Shaping a minibinder against a PqqD family protein

The surface covered by the binder consists of target strands bearing isoleucine, valine, leucine and tyrosine side chains, bordered by polar loops and helices. The target is a PqqD family protein from Alphaproteobacteria. Structures are modelled, and each verdict on binding is a prediction from the computed interface, not a measurement.

Target sequence: MSGSLQHIDGAKTNRPPRLTHQNTQKETTVSDLLQAKWRISDQAIANAVADETVILHLGNGTYYGLDPIGAKLWAALEAGERPAAICPALLDIYDVTPERLEADLRELLADLAANDLVEPA

Starting binder, a 93-residue helical minibinder: NFLSKDFEEIIKYLRENKDKVKKLLEEEDLKEELVPLVRLEKGDGIFSKYFDGEFLKEYPPGKGEESEEERKKKREERRKKFLLKIYKKLKKQ

Computed backbone of the complex, before any changes:
Amino acid sequence: MSGSLQHIDGAKTNRPPRLTHQNTQKETTVSDLLQAKWRISDQAIANAVADETVILHLGNGTYYGLDPIGAKLWAALEAGERPAAICPALLDIYDVTPERLEADLRELLADLAANDLVEPA
Amino acid sequence: NFLSKDFEEIIKYLRENKDKVKKLLEEEDLKEELVPLVRLEKGDGIFSKYFDGEFLKEYPPGKGEESEEERKKKREERRKKFLLKIYKKLKKQ
């Protein structure tokens, strides 16, 4: 057993950090996004393209695309289902751990919400 | 700004007619036009994580060094042209 001591010099100047996409650390939240109900924005129009989805946001004319997993999430939200409801079927189809699938779905929901495409119901 | 007012009215009309817009976007020629627009925006790095499908594959960005402002203007111009096309088709029905 080695001592794990590697000296870490944290000499830090008083310089504001650059804002980056550093929120990659997993923290348990009080609410579970996958168990919540979501409402699709009335400004969003979605169309299926094969097994993918294209979304047009009429508020600013921006387009979005969702791959097959995202398209299944979107269809579930259109049907009024909770996001967690699609996980069993996706786990049967894709070679992915439940933890990875759920993390990816939470990230997608957060991004859709940040772009005013969905909101908690 | 007169051009901004016209575009806001176009957007308002499309929002008031969402079901018709959705139905129009199911037509093959409009889908064929929309998919390349989405692919171009993916190539600009807008939403890379969710475009990893066969149909919406990323297109390469344009050649040369374009500034971020130039790319933004091109995106807005493409969006406006497409929305105007939808608007005109609905008005002529």

Every replacement is in the binder. Each variant is compared with the parent, the best design so far, which changes only when a variant improves on it.

Is binding impaired by L25T and L34M? Binder Leu25 grazes target Ile45, Asn47 and Leu56, while binder Leu34 rests on target Val54 and Tyr63. Result: Yes, it is predicted to be impaired. No reliable bound arrangement emerges. Either polar threonine or flexible methionine may suit this greasy patch less well than leucine.

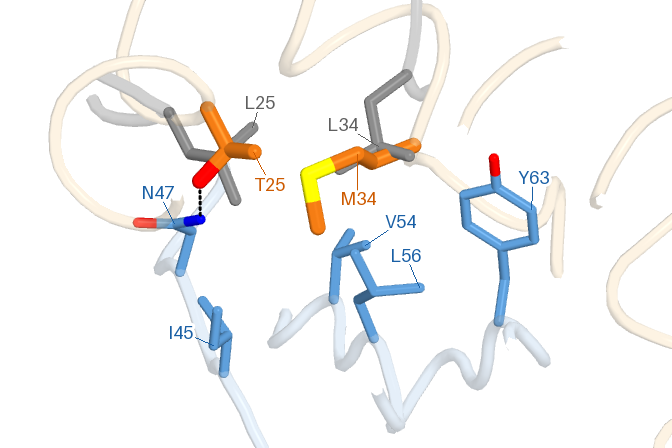
L25T and L34M near target Ile45, Val54, Leu56 and Tyr63, with old side chains gray, new ones orange and target residues blue. Each close-up shows one of several predicted models, with close polar atoms joined by dashes; the description keeps to bonds found in a majority of the models.

Do L34F and F55I strengthen the binder's hold? Binder Leu34 meets target Val54 and Tyr63; binder Phe55 lies against target Glu52 and hydrogen-bonds to it through the backbone. Result: No, predicted binding gets much weaker. The binder cannot be placed with confidence. A ring may crowd position 34, though F55I could also contribute.

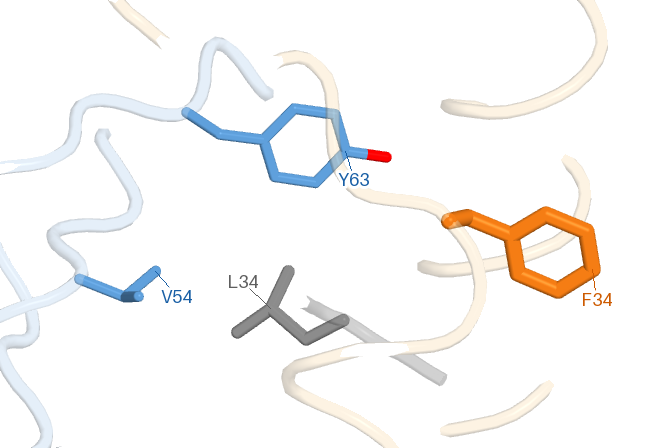
L34F beside target Val54 and Tyr63, overlaid on the parent's pose.

Is binding lost with K49H and R79K? Binder Lys49 forms a salt bridge with target Glu107; binder Arg79, in helix 4, contacts target Thr62 and Tyr63, with a backbone hydrogen bond to the latter. Result: Yes, modelled binding declines. The binder shifts, placing His49 on target Leu108 and Lys79 on target Gly61 and Tyr63. Losing both polar links is a plausible cause.

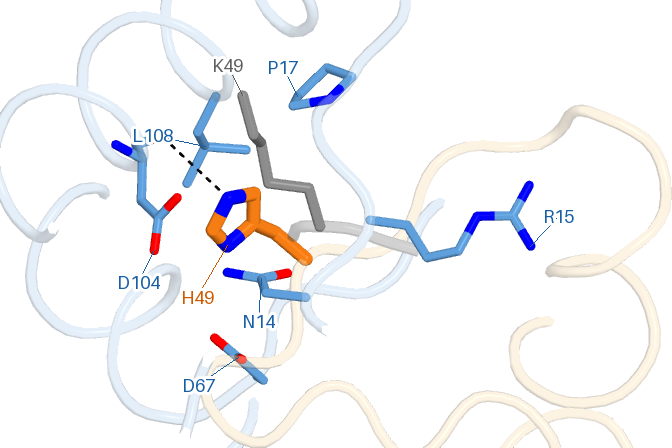
K49H near target Asp67, Asp104 and Leu108, with the old binder overlaid on the new pose.

Is the E41D, R78L variant a stronger binder than the parent? Binder Glu41 leans on target Tyr63, which binder Arg78 only brushes. Result: No, it is predicted to be weaker. Neither new residue keeps a steady contact, the binder moves, and its Arg79 loses the bond to target Tyr63. Looser support around that ring may matter, but neither replacement is tested alone.

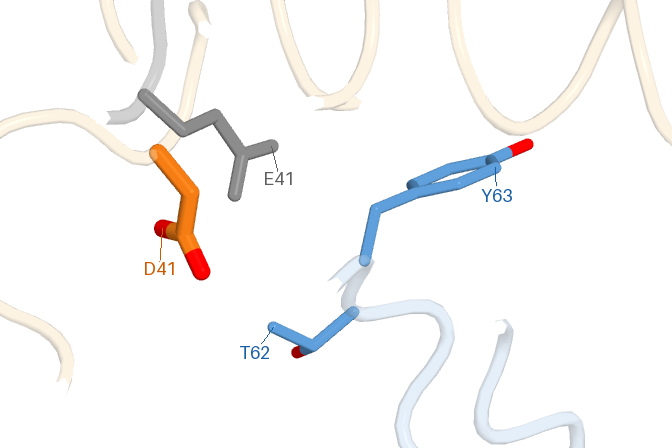
E41D beside target Thr62 and Tyr63.

Are K22M and L34R positive, negative or null for affinity? Binder Lys22 lies on target Ile45 and bonds to the backbone of target Ala46; binder Leu34 covers target Val54 and Tyr63. Result: Negative, the prediction suggests. No dependable complex forms. Methionine cannot make lysine's hydrogen bond, and arginine brings charge to a nonpolar patch; either could be costly.

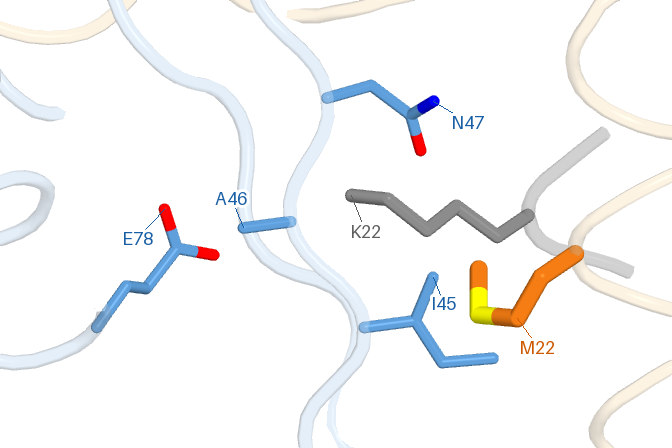
K22M near target Ile45, Ala46 and Asn47, overlaid on the parent's pose.

Is binding impaired by R15Y and F55Y? Binder Arg15, in helix 1, touches target Leu58, and binder Phe55 engages target Glu52. Result: Yes, the model predicts impairment. Binder Tyr15 reaches target Gln43 and Leu58, but binder Tyr55 has no lasting contact. Bonds from binder Lys18 and Arg79 to target Ala44 and Tyr63 also disappear, perhaps outweighing the gains.

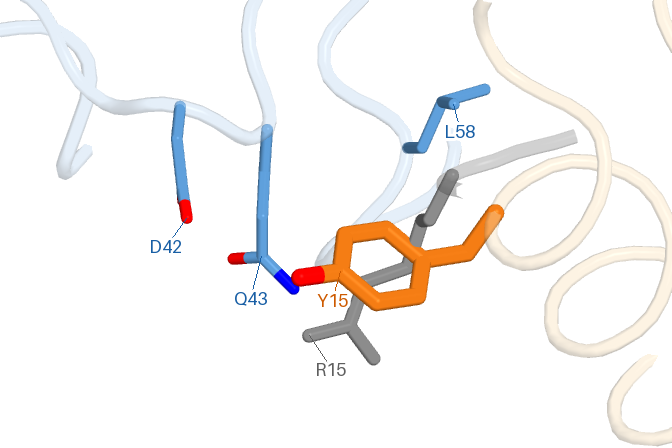
R15Y with target Asp42, Gln43 and Leu58.

Do L14I and L34F tighten the binder's grip? Binder Leu14 sits against target Leu58, and binder Leu34 against target Val54 and Tyr63. Result: No, computed binding becomes far weaker, and the binder's placement is uncertain. Both variants containing Phe34 fare very poorly, which suggests, without proving, that the ring is too bulky.

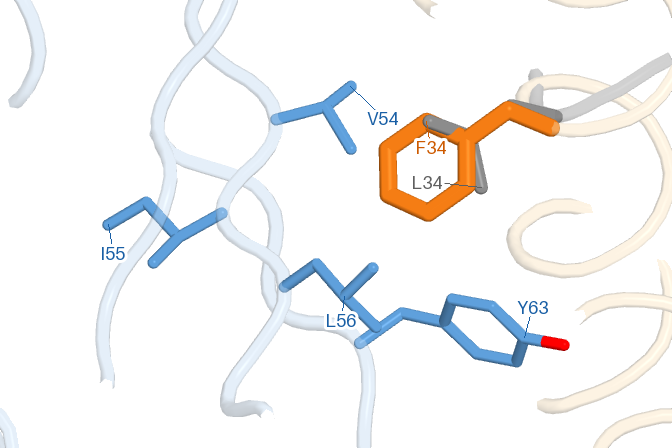
L34F near target Val54, Leu56 and Tyr63, overlaid on the parent's pose.

Is binding lost with F47V and L56T? Binder Phe47, in a loop, rests on target Tyr64; binder Leu56, in helix 3, has no regular target contact. Result: Yes, binding is expected to decline. No trustworthy pose is found. Valine may fall short of the tyrosine, or threonine may unsettle the binder's own fold.

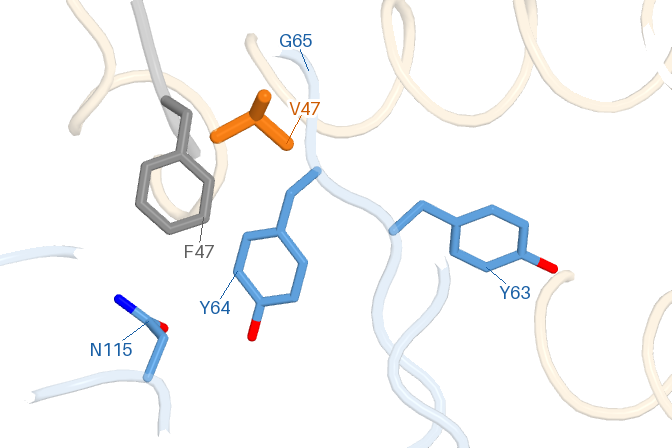
F47V near target Tyr63, Tyr64 and Gly65.

Is the I11L, K31L variant a stronger binder than the parent? Binder Ile11 just skims target Leu58, and binder Lys31, in helix 2, bonds to the backbone of target Ala48. Result: Yes, it is predicted to be stronger, and becomes the parent. Binder Leu11 meets target Asn60, and binder Leu31 covers target Asn47 and Val49. Binder Arg15 and Glu41 gain hydrogen bonds to the target's Leu58 backbone and Tyr63, respectively, although binder Arg79 loses its bond to Tyr63. Closer packing at both sites probably repays the lost lysine bond.

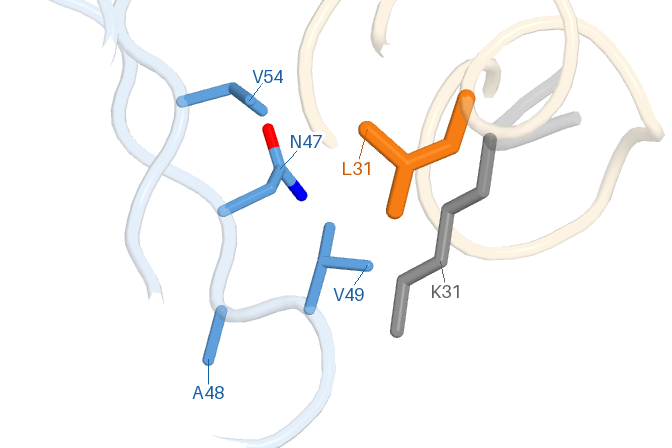
K31L with target Asn47, Ala48, Val49 and Val54.

Would F7I and E41D rate as positive, negative or null for affinity? Binder Phe7 makes no steady target contact; binder Glu41 both touches and hydrogen-bonds to target Tyr63. Result: Most likely positive, by prediction, and both carry forward. Binder Ile7 makes no steady contact either, while Asp41 keeps both interactions. Binder Arg15 and Arg79 gain bonds to the backbone of target Gly59 and Asn60, respectively, which may explain the improvement. E41D earlier appeared in a weaker variant, so its value seems to depend on context.

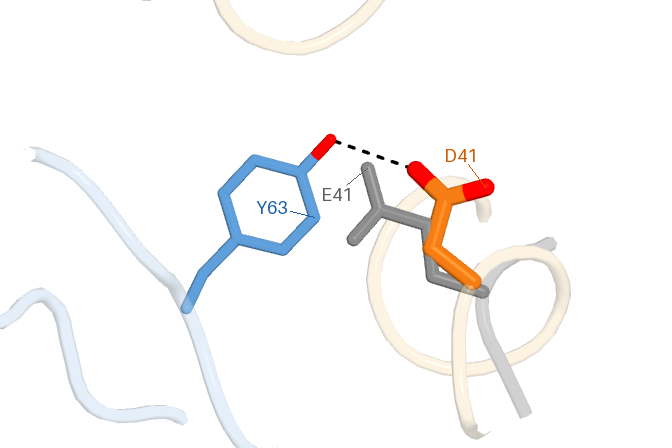
E41D beside target Tyr63.

Is binding impaired by L11D and L31M? Binder Leu11 lies on target Asn60 and Gly61, and binder Leu31 on target Asn47 and Val49. Result: Yes, predicted binding is severely impaired. Binder Met31 touches more of the strands, but Asp11 disengages and binder Arg15 loses both backbone bonds. Broader contact at one site apparently cannot offset a loosened hold on the target's loop.

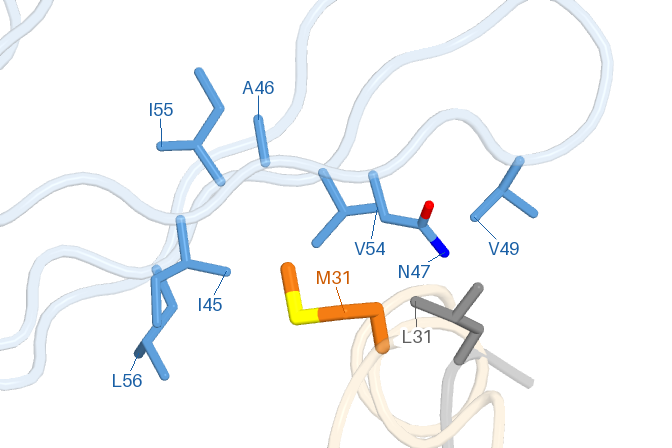
L31M among target Ala46, Asn47, Val54, Ile55 and Leu56.

Do R15D and L34P strengthen the binder's hold? Binder Arg15 bonds to the backbone of target Leu58 and Gly59; binder Leu34 contacts target Val54 and Tyr63. Result: No, modelled binding gets far weaker. In a shifted pose, binder Asp15 hardly reaches target Leu58 and binder Pro34 loses steady contact. Aspartate cannot donate arginine's hydrogen bonds, and proline may distort helix 2.

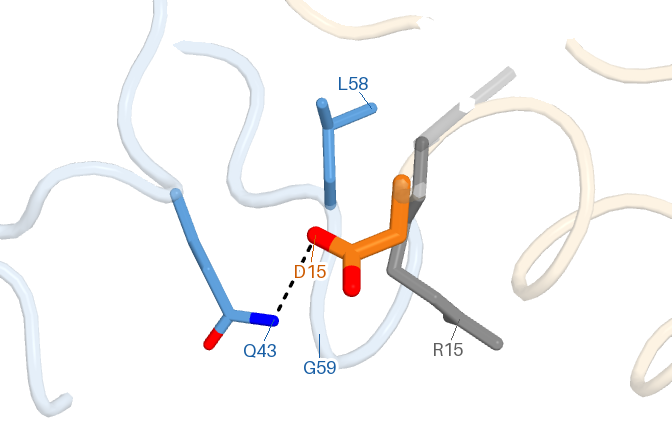
R15D near target Gln43, Leu58 and Gly59.

Is binding lost with L11I and L31Q? Binder Leu11 touches target Asn60 and Gly61; binder Leu31 spans target Asn47 and Val49. Result: Yes, computed binding declines. Binder Ile11 keeps both partners, but Gln31 keeps only target Val49, and other helix 1 contacts slip. Polar glutamine may cover the strand less well, though isoleucine's different branching could also matter.

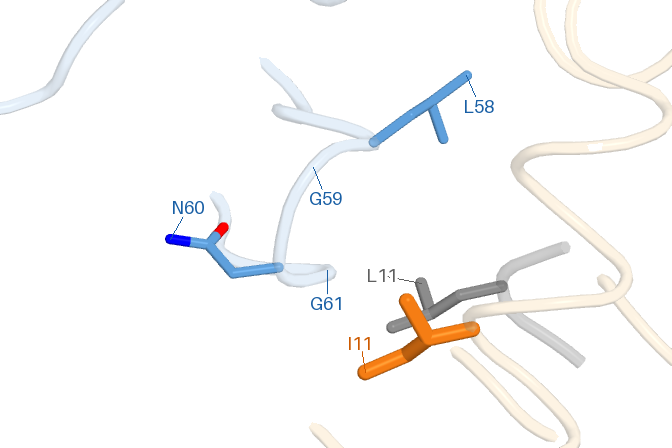
L11I beside target Leu58, Gly59, Asn60 and Gly61.

Is the L31I, R79E variant a stronger binder than the parent? Binder Leu31 covers target Asn47 and Val49; binder Arg79 bonds to the backbone of target Asn60 and rests on target Gly61 and Tyr63. Result: No, it is expected to be weaker. Binder Ile31 retains only target Val49, and binder Glu79 only target Tyr63. Isoleucine's shape and glutamate's inability to donate a hydrogen bond are both plausible causes.

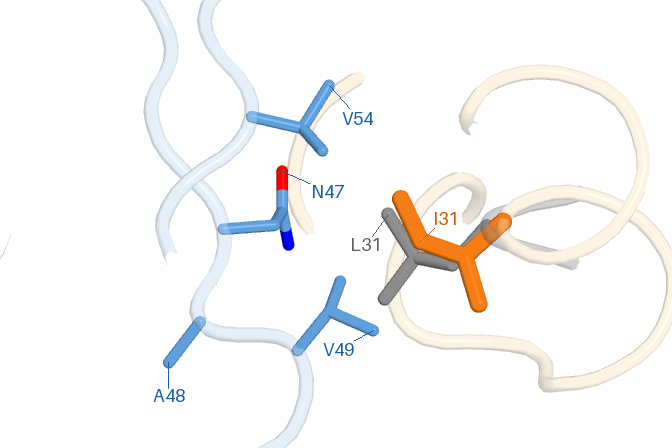
L31I with target Asn47, Ala48, Val49 and Val54.

Are K18R and V35Y positive, negative or null for affinity? Binder Lys18 bonds to the backbone of target Asp42 and also touches target Ile45 and Leu58; binder Val35 meets target Val49. Result: Most likely null in the model, so the parent stays. Binder Arg18 adds a bond to the backbone of target Ala44, and binder Tyr35 reaches target Val54 and bonds to target Glu52. Binder Lys22 loses its bond to target Ala46. Both positions seem to accept larger residues, without net benefit.

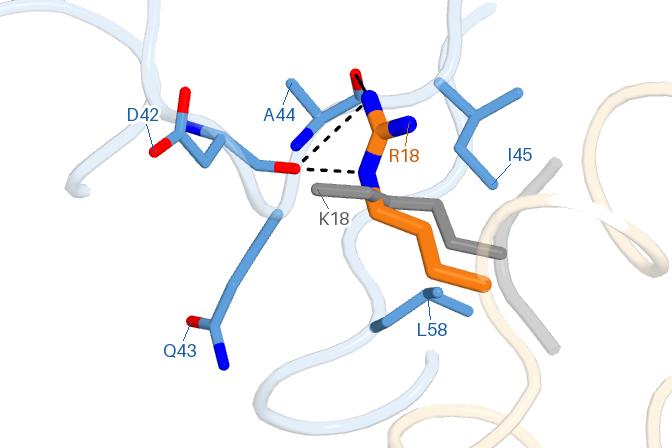
K18R with target Asp42, Ala44, Ile45 and Leu58.

Is binding impaired by R15L and L25N? Binder Arg15 holds the backbone of target Leu58 and Gly59, and binder Leu25 now rests on target Leu56. Result: Yes, heavily, according to the prediction. No convincing docked position emerges. The pair removes a hydrogen-bond donor from a polar site and puts an amide at a greasy one, so both may hurt.

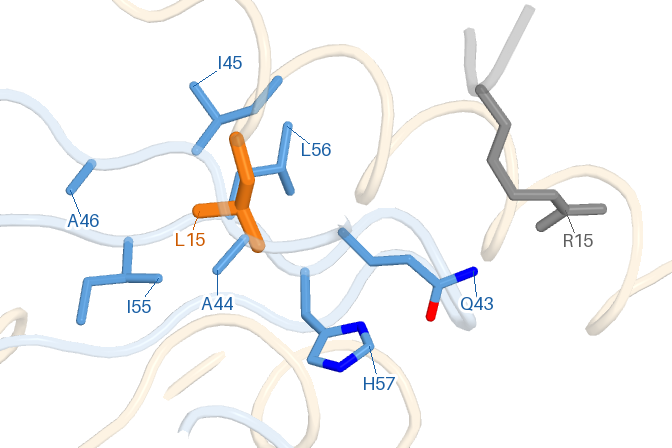
R15L near target Gln43, Ile45 and Leu56, overlaid on the parent's pose.

Do L11Y and L14R tighten the binder's grip? Binder Leu11 contacts target Asn60 and Gly61, and binder Leu14 contacts target Leu58. Result: No, predicted binding gets much weaker, with no well-defined complex. Two larger side chains may overcrowd the target's loop.

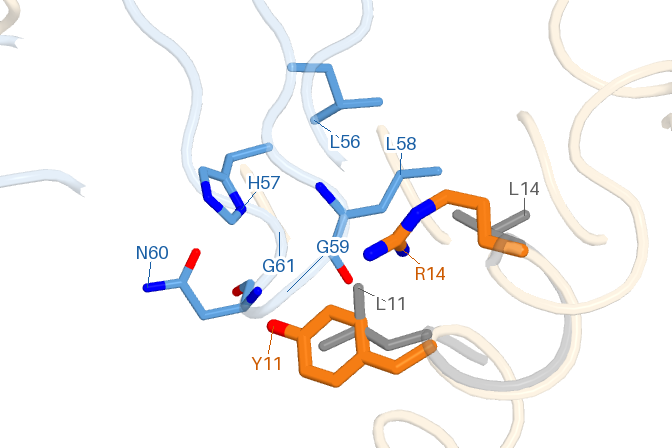
L11Y and L14R near target Leu58, Asn60 and Gly61, overlaid on the parent's pose.

Is binding lost with P36L and K42R? Binder Pro36 and Lys42, both in helix 2, lack steady target contacts. Result: No, the model predicts a gain, and this variant becomes the parent. Neither new residue engages the target steadily. Binder Val35 picks up target Val54, while binder Lys22 loses its bond to target Ala46. These contacts hardly explain the gain; removing proline may steady the helix.

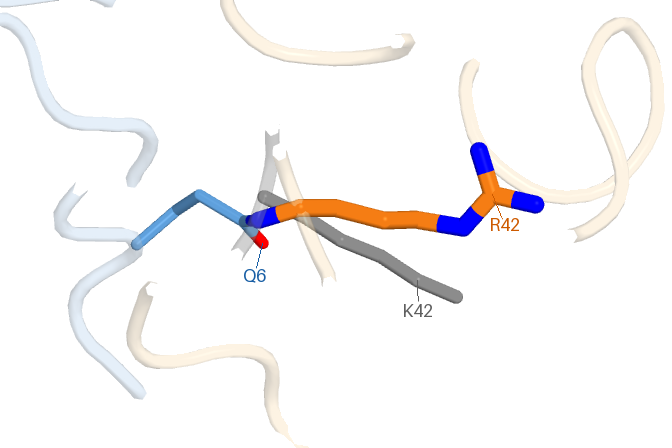
K42R and target Gln6, with the old binder overlaid on the new pose.

Is the L14P, G53V variant a stronger binder than the parent? Binder Leu14 lies on target Leu58; binder Gly53, in a loop, has no consistent target contact. Result: No, it is predicted to be equivalent, so the parent stays. Binder Pro14 only grazes target Leu58, and binder Val53 remains unengaged. The binder shifts, trading contacts with target Ile45 and Val54 for backbone bonds to target Ala46 and Gly61, which may balance out.

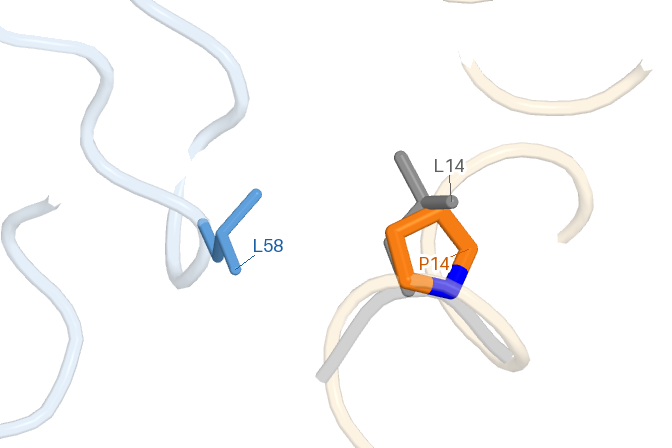
L14P beside target Leu58.

The best design carries F7I, I11L, K31L, P36L, E41D and K42R. It is predicted to bind far better than the starting binder, with a confidently modelled interface.

Final binder: NFLSKDIEEILKYLRENKDKVKKLLEEEDLLEELVLLVRLDRGDGIFSKYFDGEFLKEYPPGKGEESEEERKKKREERRKKFLLKIYKKLKKQ

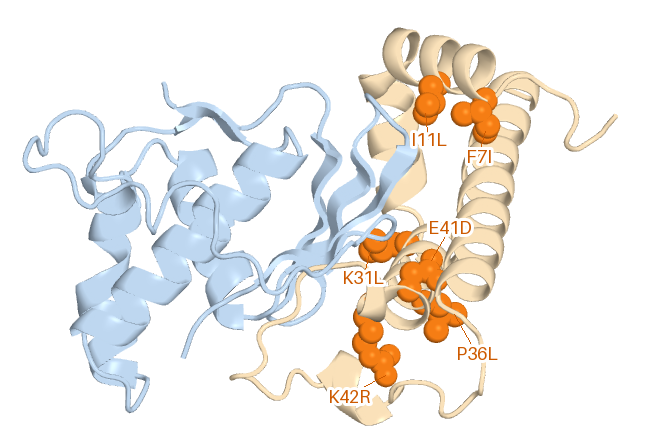
The final complex, with the target pale blue, the binder pale orange and side chains that differ from the start as orange spheres.

The predictions favor nonpolar cover over the target's strands. Binder Val21 and Leu25 meet target Ile45, binder Leu31 and Val35 meet target Val49, and binder Leu34, Leu37 and Val38 gather on target Tyr63, with binder Asp41 adding a hydrogen bond. Leucine looks best at 31 and 34, although replacements were always paired.

Along the target's loops, the predictions favor leucine at binder position 11, arginine at 15 and 79 to bond with the backbone from target Leu58 to Asn60, and lysine or arginine at 18 for target Asp42. They also favor helix 2 without its proline. They argue against acidic residues at binder positions 11, 15 and 79, polar ones at 25 and 31, and a ring, charge or proline at 34.